The site on this target, galectin-1-like isoform X1 from Antechinus flavipes (possibly a single domain of it), posed a mixed chemical problem. A binder had to accommodate greasy side chains, positively charged arginines and the polar backbone of a β-strand, all close together. Effects on binding were assessed by computer, so all structures and outcomes here are predictions rather than measurements.

Target sequence: MWIPFLILLLTCVTWRRSQFASLNLSFLPLFAINLNLQPGSILRLVGDISSNAYQFTIALNNIDNSTALHFTARFNYLRDHNKIVCNTRNNGKWGKEIRQNYFPFLKGIRVEIFIAFQGTYFKIKLPDGYEFSVPNRNEITLIETLGVSGDIIIRALSFE

Starting minibinder, 94 residues: MTLNDVLEAAGIEPEEVKNIIEIIFERDDDYNIVGVFIKLKKDGKTQYKLIRLLWDKDDPDADYVDAEVYNMKYNEDTKEYEPDDTPKKVRIKN

Structure prediction before any mutation:
């Protein structure tokens, strides 16, 4: 709970020349605002997973700081090993975690992740074609911010 | 420096961010972002912008970073993007 909340509070997290960031490559946060993801929109994310990755997180939020989708890939993080954990947040409160047993991520590999906003749910397509859905619990109709943190280096973002 | 600082330097207004189709980050061997390529749709046409960040290797904590903003075009013959105009030189707050 605390770590995801801090990610949402750091809405203007900066990056600098990675001479300092490369010493701590686990955290090269990317944040975008003024997005216009509506039902029918698809986000495509391409990133390089660190060779010593512990976790990475993708968060889709409303402007009022409600989280419509919090997607975390945990290689070795807290008590999880190779586990995908999804959640939502409303008025500062996290919902019940949604966990996936399939884990198609490898450390040190470039990955492509699609997140389709379908209205009442998100359809997530992972490497190897695995797909699953996460409900849109908070009836959010517009995604205005994207946060990416943890042990992944983003190479491309595409919006359809 | 934030992504929004780069977008502003490229002349992309906050209300235009929703028109962005793709952002590609170019990095050097030390993972520094040295280029940001932006594909956006404006007035029914696709525009391409490249922002080159000219980091001072000897002063990475400088208050400002020099940058060059290019309007780009796709060359169908070479299958490559090339400058469409003379770059605009700007400074971006670090």
């Amino acid at each position: 709970m605390w770590i995801p909340f801090l990610i949402l509070l750091l809405t203007c997290v900066t990056w600098r020349r990675s001479q300092f960031a490369s010493l701590n490559l686990s955290f090269l946060p990317l944040f975008a605002i003024n997005l216009n993801l509506q039902p029918g929109s698809i986000l495509r994310l391409v990133g390089d997973i660190s060779s010593n990755a512990y976790q990475f997180t993708i968060a889709l939020n409303n402007i009022d700081n409600s989280t419509a989708l919090h997607f975390t890939a945990r290689f070795n993080y807290l008590r999880d090993h190779n586990k995908i954990v999804c959640n939502t947040r409303n008025n500062g409160k996290w919902g019940k975690e949604i966990r996936q047993n399939y884990f198609p991520f490898l450390k040190g590999i470039r990955v492509e992740i699609f997140i389709a906003f379908q209205g009442t749910y998100f359809k997530i397509k992972l490497p190897d074609g695995y797909e699953f859905s996460v409900p849109n619990r908070n009836e959010i109709t517009l995604i205005e911010t994207l946060g990416v943190s943890g042990d992944i280096i983003i190479r491309a973002l595409s919006f359809e | 420096m934030t992504l929004n600082d780069v977008l502003e330097a490229a002349g992309i207004e906050p209300e235009e961010v929703k028109n962005i189709i793709e952002i590609i980050f170019e990095r050097d061997d030390d993972y520094n972002i040295v280029g940001v390529f932006i594909k956006l749709k404006k007035d029914g046409k696709t525009q391409y912008k490249l922002i080159r960040l000219l980091w001072d290797k000897d002063d990475p904590d400088a208050d400002y970073v020099d940058a060059e903003v290019y309007n780009m075009k796709y060359n169908e013959d070479t299958k490559e993007y090339e400058p469409d105009d003379t770059p605009k030189k700007v400074r971006i707050k670090n």

Each trial made replacements in the binder and was compared with the reference, the best design up to that point.

Bearing Ile23 to Pro in strand 1 and Tyr31 to Asp in a loop, the binder of trial 1 was predicted to bind the target far less strongly. Ile23 had formed a backbone hydrogen bond with target Leu157, and Tyr31 had rested against target Ile153. The variant could not be placed reliably. Proline lacks an amide hydrogen and may have disrupted strand pairing, although its effect was not separated from that of the aspartate.

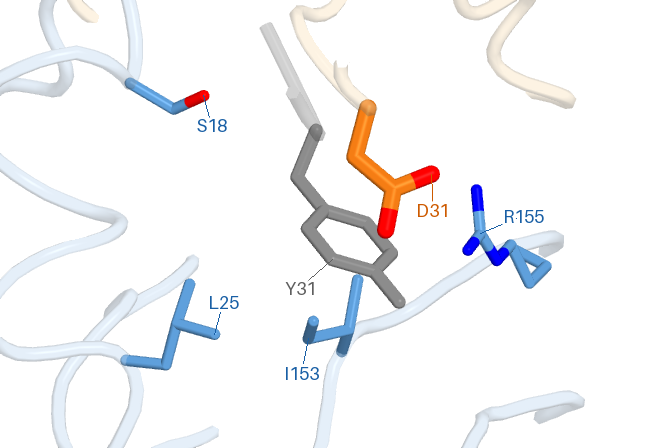
Tyr31 to Asp near target Leu25, Ile153 and Arg155, with the old side chain gray, the new one orange and target residues blue. Only one of the repeated predictions is pictured each time, with dashes for its possible hydrogen bonds; a bond that most other predictions lack is treated as absent in the text.

Trial 2 modified the binder through Met1 to Phe at the N-terminus and Phe25 to Leu in strand 1, and predicted affinity fell sharply. Position 1 traded a backbone hydrogen bond with target Trp15 for packing against it. Leu25 kept the backbone bond to target Arg155 but lost the ring's contacts with target Leu30 and Ile154, suggesting that leucine was too small for that hydrophobic patch.

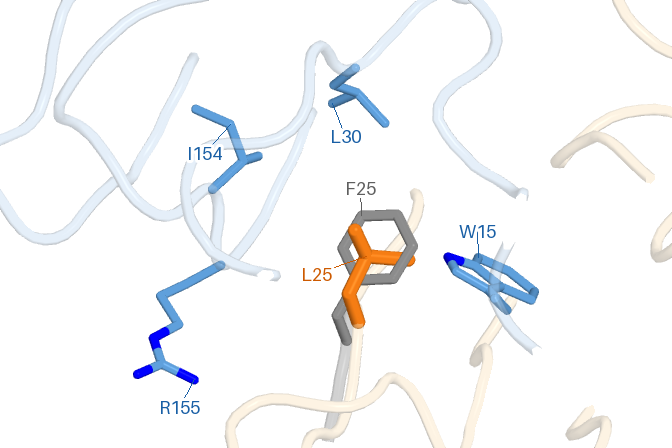
Phe25 to Leu, with target Trp15, Leu30, Ile154 and Arg155.

The trial 3 variant, with Pro14 to Glu in helix 2 and Asn32 to Asp in a loop, probably bound much worse, according to the prediction. Pro14 had only grazed target Asn34, whereas Asn32 had lain against target Arg17 and hydrogen-bonded to the backbone of target Ser18. No dependable complex emerged. Aspartate cannot donate a side-chain hydrogen bond as asparagine does, which may have contributed.

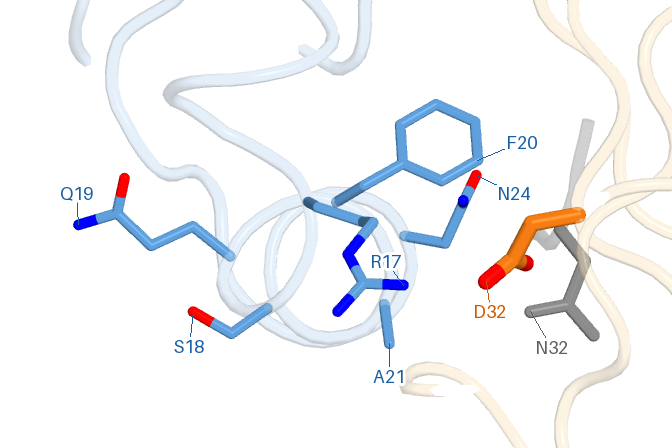
Asn32 to Asp, with target Arg17, Ser18 and Gln19.

In trial 4, Leu3 to Phe in helix 1 and the loop replacements Ile20 to Thr, Asn32 to Tyr and Asp61 to Asn were expected to weaken the complex greatly. The original residues had touched target Trp15, Phe159, Arg17 and Arg16, respectively, the last through a salt bridge that neutral asparagine cannot form. The binding mode was again uncertain, and no single replacement could be blamed.

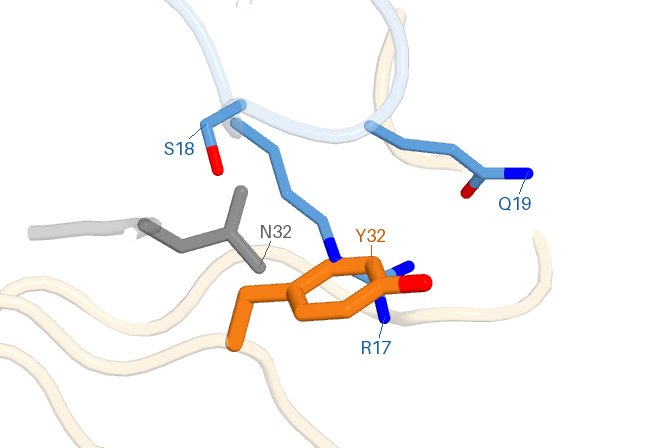
Asn32 to Tyr, with target Arg17, Ser18 and Gln19.

With Arg27 to Tyr in strand 1 and Tyr31 to Gly in the adjoining loop, the binder of trial 5 was predicted to bind more strongly. Arg27 had held a positive charge close to target Arg155. Tyr27 instead lay against that arginine, while keeping the contact with target Ile153 and the hydrogen bond to the backbone of target Ile154. Relief of repulsion was a plausible cause, though Gly31, which made no lasting contact, may have helped by making room.

The binder also shifted, bringing Phe25 against target Leu157 and giving up both the Asp61 salt bridge and the contact of Trp55 with target Arg17. This variant became the reference.

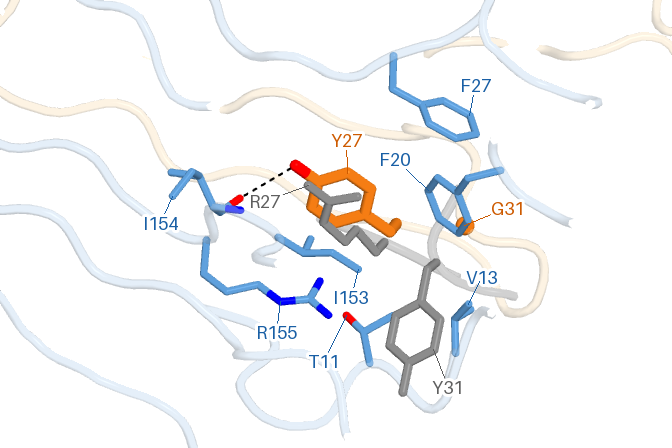
Arg27 to Tyr and Tyr31 to Gly, with target Ile153, Ile154 and Arg155.

Trial 6 introduced Ile20 to Asn just before strand 1 and Ile24 to Gly within it, and computed affinity dropped steeply. The binder docked differently, with Asn20 forming a backbone hydrogen bond to target Phe159 in place of isoleucine's packing. Position 24 remained marginally in touch with target Arg155 and Ala156. Either the lost nonpolar contact or glycine's tendency to loosen a strand could have been responsible.

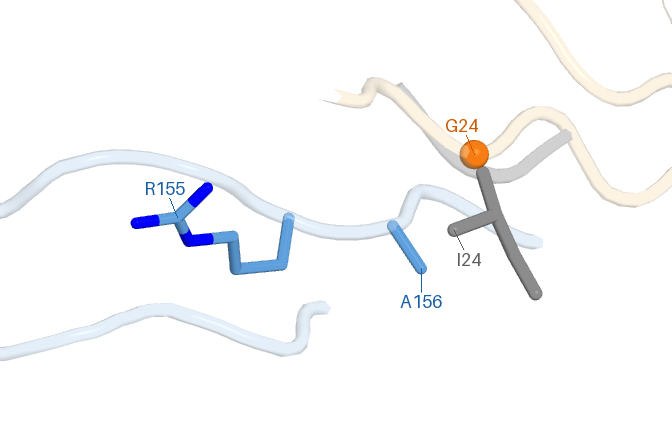
Ile24 to Gly, with target Arg155 and Ala156.

The trial 7 variant, carrying Lys18 to Pro in helix 2 and Phe37 to Leu in strand 2, was modelled as binding about equally. Lys18 had touched target Asn36, and in a shifted complex Pro18 also reached target Asn34 and Leu35. Position 37 made no persistent contact in either form. The broader contact brought no net gain, and neither replacement was kept.

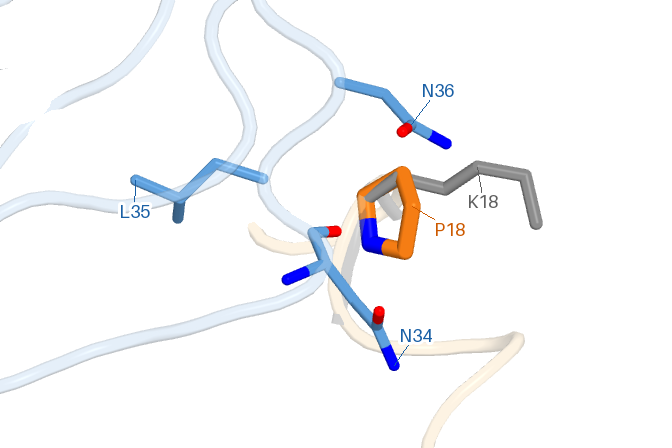
Lys18 to Pro, with target Asn34, Leu35 and Asn36.

In trial 8, Tyr27 to Gln and the loop replacements Asp29 to Asn, Trp55 to Met and Thr78 to Val were expected to weaken the complex severely. As the binder moved, Gln27 hydrogen-bonded to target Arg155 but lost tyrosine's contacts with target Ile153 and Ile154. Met55 met target Ala21, Ser22 and Leu23, Val78 lost threonine's contact with target Trp2, and position 29 stayed uninvolved. The result hinted that a neutral side chain at position 27 was not enough without the ring.

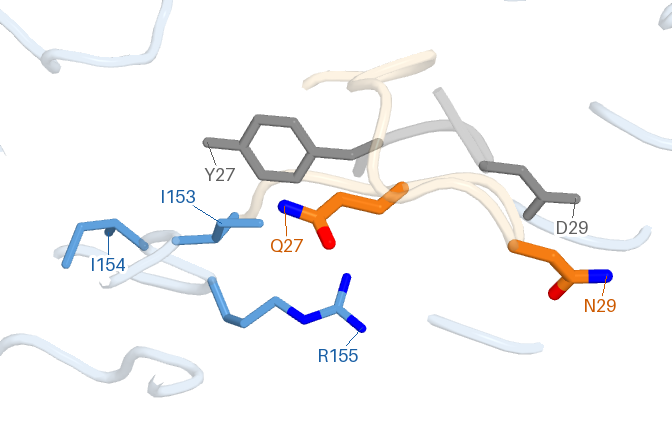
Tyr27 to Gln and Asp29 to Asn, with target Ile153, Ile154 and Arg155.

Bearing Asn4 to Leu in helix 1 and Ile20 to Tyr, the binder of trial 9 was predicted to bind much less strongly. Both positions kept their partners, target Ile33 and Phe159, respectively. However, the binder shifted, separating Leu3 from target Leu30 and costing Phe25 its packing against target Arg155. The larger side chains may have displaced contacts elsewhere.

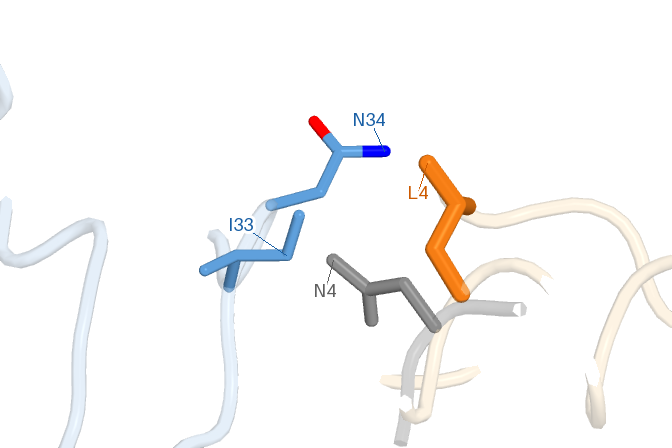
Asn4 to Leu, with target Ile33 and Asn34.

Trial 10 combined Lys18 to Pro, Ile20 to Leu, Ile21 to Lys in strand 1 and Arg52 to Ile in strand 3, and predicted affinity rose. Pro18 still touched target Asn36 and Leu20 still touched target Phe159. Lys21 preserved the backbone hydrogen bond to that phenylalanine, a bond that needs no particular side chain. Ile52 added a nonpolar contact with target Cys12, where arginine had made no steady one.

The binder settled in a new position, with Val17 reaching target Leu35 and Asn32 engaging target Leu23, while Glu22 lost its salt bridge to target Arg44 and its hydrogen bond to target Ser158. The gain could not be assigned to one replacement, and all four entered the reference.

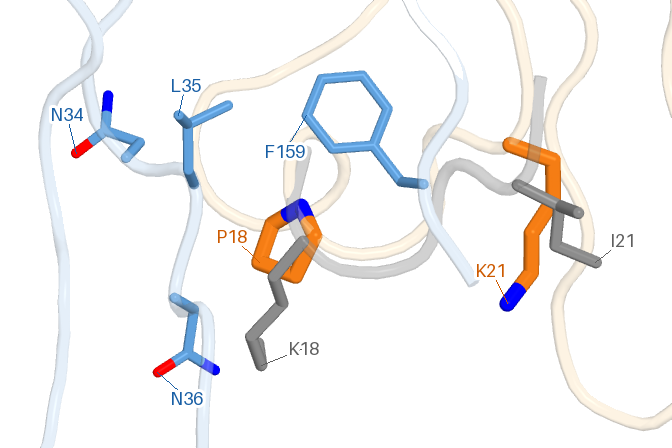
Ile21 to Lys and Lys18 to Pro, with target Asn34, Leu35, Asn36 and Phe159.

The trial 11 variant, with Val17 to Pro in helix 2 and Ile24 to Met, was computed to bind worse. Valine had fitted against target Asn34 and Leu35, whereas proline merely brushed target Asn36. Met24 reached target Trp2 and Phe5, but Asn4 and Asn32 lost hydrogen bonds to the backbone of target Ile33 and Leu25, respectively. These losses apparently outweighed the added packing.

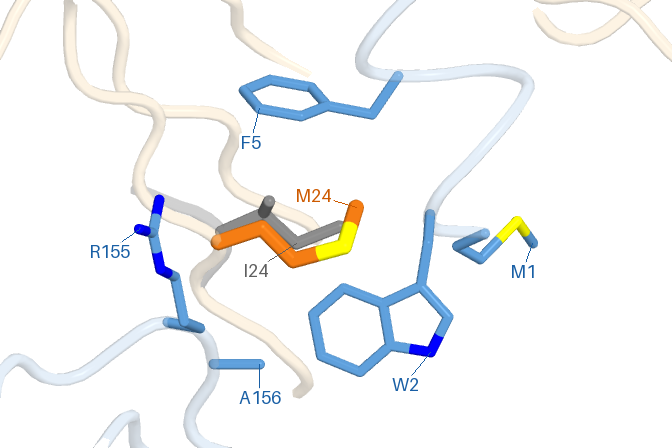
Ile24 to Met, with target Trp2, Phe5, Arg155 and Ala156.

In trial 12, Val17 to Met and the loop replacement Asp56 to Gln were expected to leave the strength of the complex essentially unchanged. Met17 retained target Asn34 but not Leu35, and Gln56 lost a slight contact with target Leu23. Both lost contacts seemed dispensable, and the reference stood.

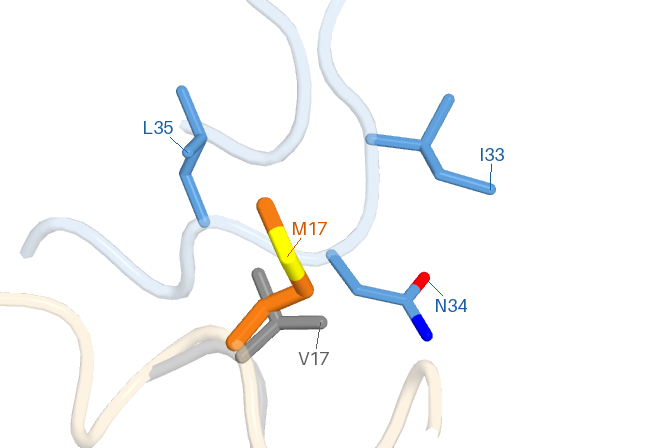
Val17 to Met, with target Ile33, Asn34 and Leu35.

With Tyr27 to Ala and Gly31 to Tyr, the binder of trial 13 was predicted to bind far less strongly. Tyr27 had covered target Ile153 and Arg155, and Gly31 had just reached target Leu25 and Ser26. No trustworthy arrangement was found for the variant. Alanine probably left too little packing surface, and a ring at position 31 did not compensate and may have crowded the loop.

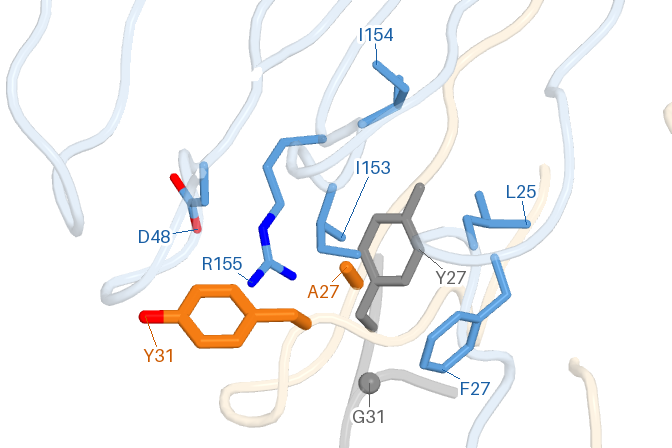
Gly31 to Tyr and Tyr27 to Ala, with target Leu25, Ile153, Ile154 and Arg155.

Trial 14 made the replacements Glu26 to Trp in strand 1, Leu50 to Trp in strand 3, Trp55 to Val and Glu80 to Phe in strand 5, and modelled affinity fell by a large margin. Trp26 moved from target Leu9 to Leu6 and Leu10, Trp50 added target Val13 to its contact with Leu9, and Phe80 reached target Pro4. Val55 kept target Leu23 but lost Leu25, as did Asn32. The new aromatic contacts may have counted for less than the support lost around target Leu25.

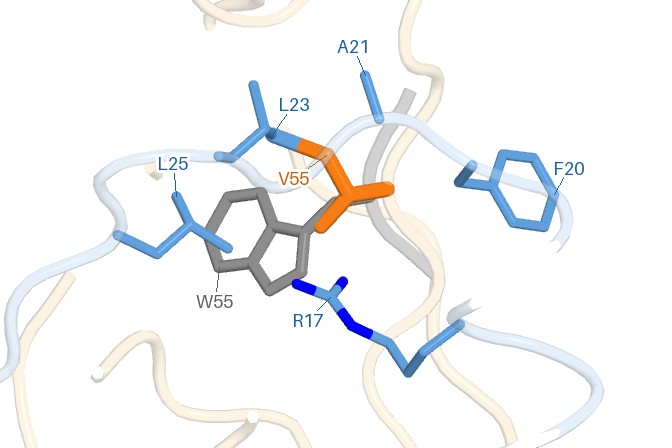
Trp55 to Val, with target Ala21, Leu23 and Leu25.

The trial 15 variant, with Leu20 to Ile and Glu80 to Asn, was predicted to bind about as well as the reference. Isoleucine met target Phe159 as its isomer had, and position 80 had no steady partner before or after. Leu50 lost contact with target Leu9 at no evident net cost. Neither replacement was adopted from this trial.

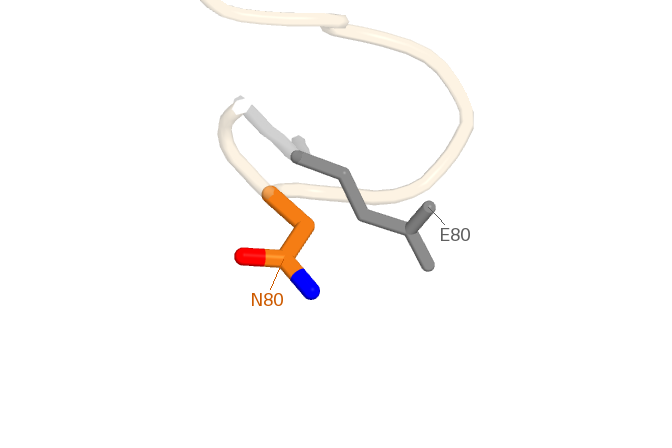
Glu80 to Asn, with no target residue near enough to be drawn.

In trial 16, Leu7 to Phe in helix 1 and Leu20 to Ile were expected to strengthen the complex. Ile20 again lay against target Phe159, and position 7 made no sustained target contact with either side chain. Elsewhere, Leu3 gained a backbone hydrogen bond with target Phe31 and packing against target Ala32, and Phe25 gained contact with target Leu30. Comparison with trial 15 pointed tentatively to Phe7, perhaps acting indirectly by reseating helix 1. Both replacements were carried forward.

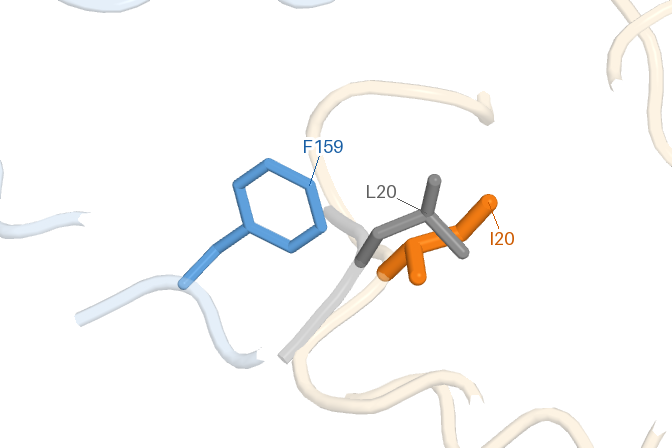
Leu20 to Ile, with target Phe159.

Bearing Pro14 to Trp, Lys21 to Ala and the loop replacements Asp30 to Thr and Lys57 to Asp, the binder of trial 17 was predicted to bind less strongly. Trp14 engaged target Ile33 and Asn34, Asp57 hydrogen-bonded to the backbone of target Phe20, and Ala21 maintained strand pairing. Thr30 lost faint contacts with target Leu23 and Asn24, and Leu3 lost its backbone bond to target Phe31. That bond may have mattered, but the contacts did not fully explain the decline.

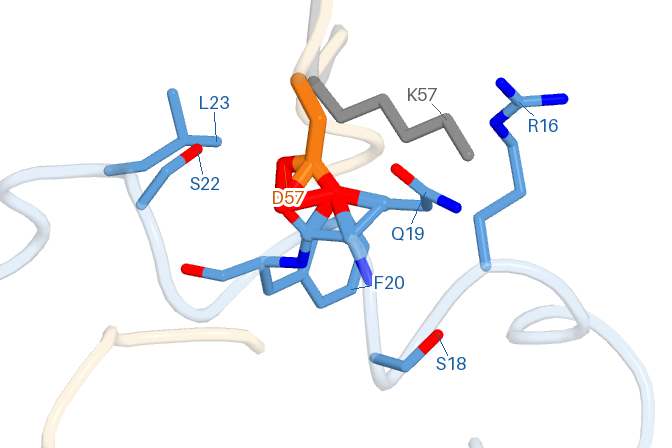
Lys57 to Asp, with target Ser18, Gln19 and Phe20.

Trial 18 altered the binder through Glu26 to Asp, Tyr27 to Pro, Gly31 to Asn and, in strand 4, Tyr70 to Trp, and predicted affinity fell. The shorter Asp26 largely withdrew from target Leu10. Pro27 still touched target Arg155 but lost Ile153 and Ile154, including the hydrogen bond, while position 70 remained uninvolved. The binder shifted and Asn31 hydrogen-bonded to target Arg155, which apparently could not make up for the tyrosine.

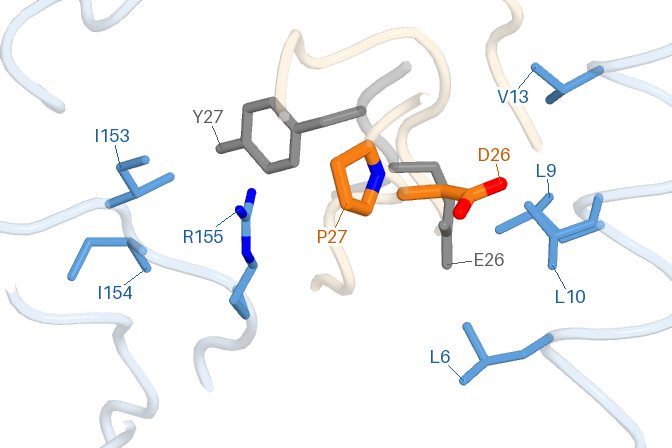
Tyr27 to Pro and Glu26 to Asp, with target Leu10, Ile153, Ile154 and Arg155.

The best design overall was that of trial 16, which had a confidently modelled interface and was predicted to bind far better than the start. It carried Leu7 to Phe, Lys18 to Pro, Ile21 to Lys, Arg27 to Tyr, Tyr31 to Gly and Arg52 to Ile, with position 20 restored to isoleucine.

Final sequence: MTLNDVFEAAGIEPEEVPNIKEIIFEYDDDGNIVGVFIKLKKDGKTQYKLIILLWDKDDPDADYVDAEVYNMKYNEDTKEYEPDDTPKKVRIKN

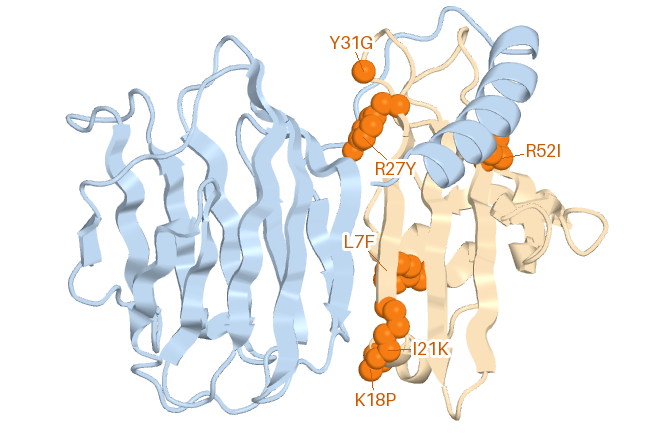
The whole final complex, with the target pale blue, the binder pale orange and side chains that differ from the start as orange spheres.

The predictions favored a binder whose first strand paired with the target's C-terminal strand, through backbone bonds from positions 21, 23 and 25 to target Phe159, Leu157 and Arg155. Along that strand they favored a branched aliphatic residue at 20 against target Phe159, phenylalanine at 25 against target Leu30, Ile154 and Leu157, and tyrosine at 27 across target Ile153 and Arg155. Around it, they favored Leu3 and Asn4 beside target Phe31 to Ile33, Phe7 as probable indirect support, glycine at 31, and Asn32 and Trp55 beside target Leu25. Positions 17 and 18 tolerated some variation.

Because replacements were always tested in groups, the features to avoid remained inferences: proline or glycine in the pairing strand, positive charge next to target Arg155, loss of the ring at 25, 27 or 55, polar or aromatic residues at 20, and added bulk that gained peripheral contacts at the expense of established ones.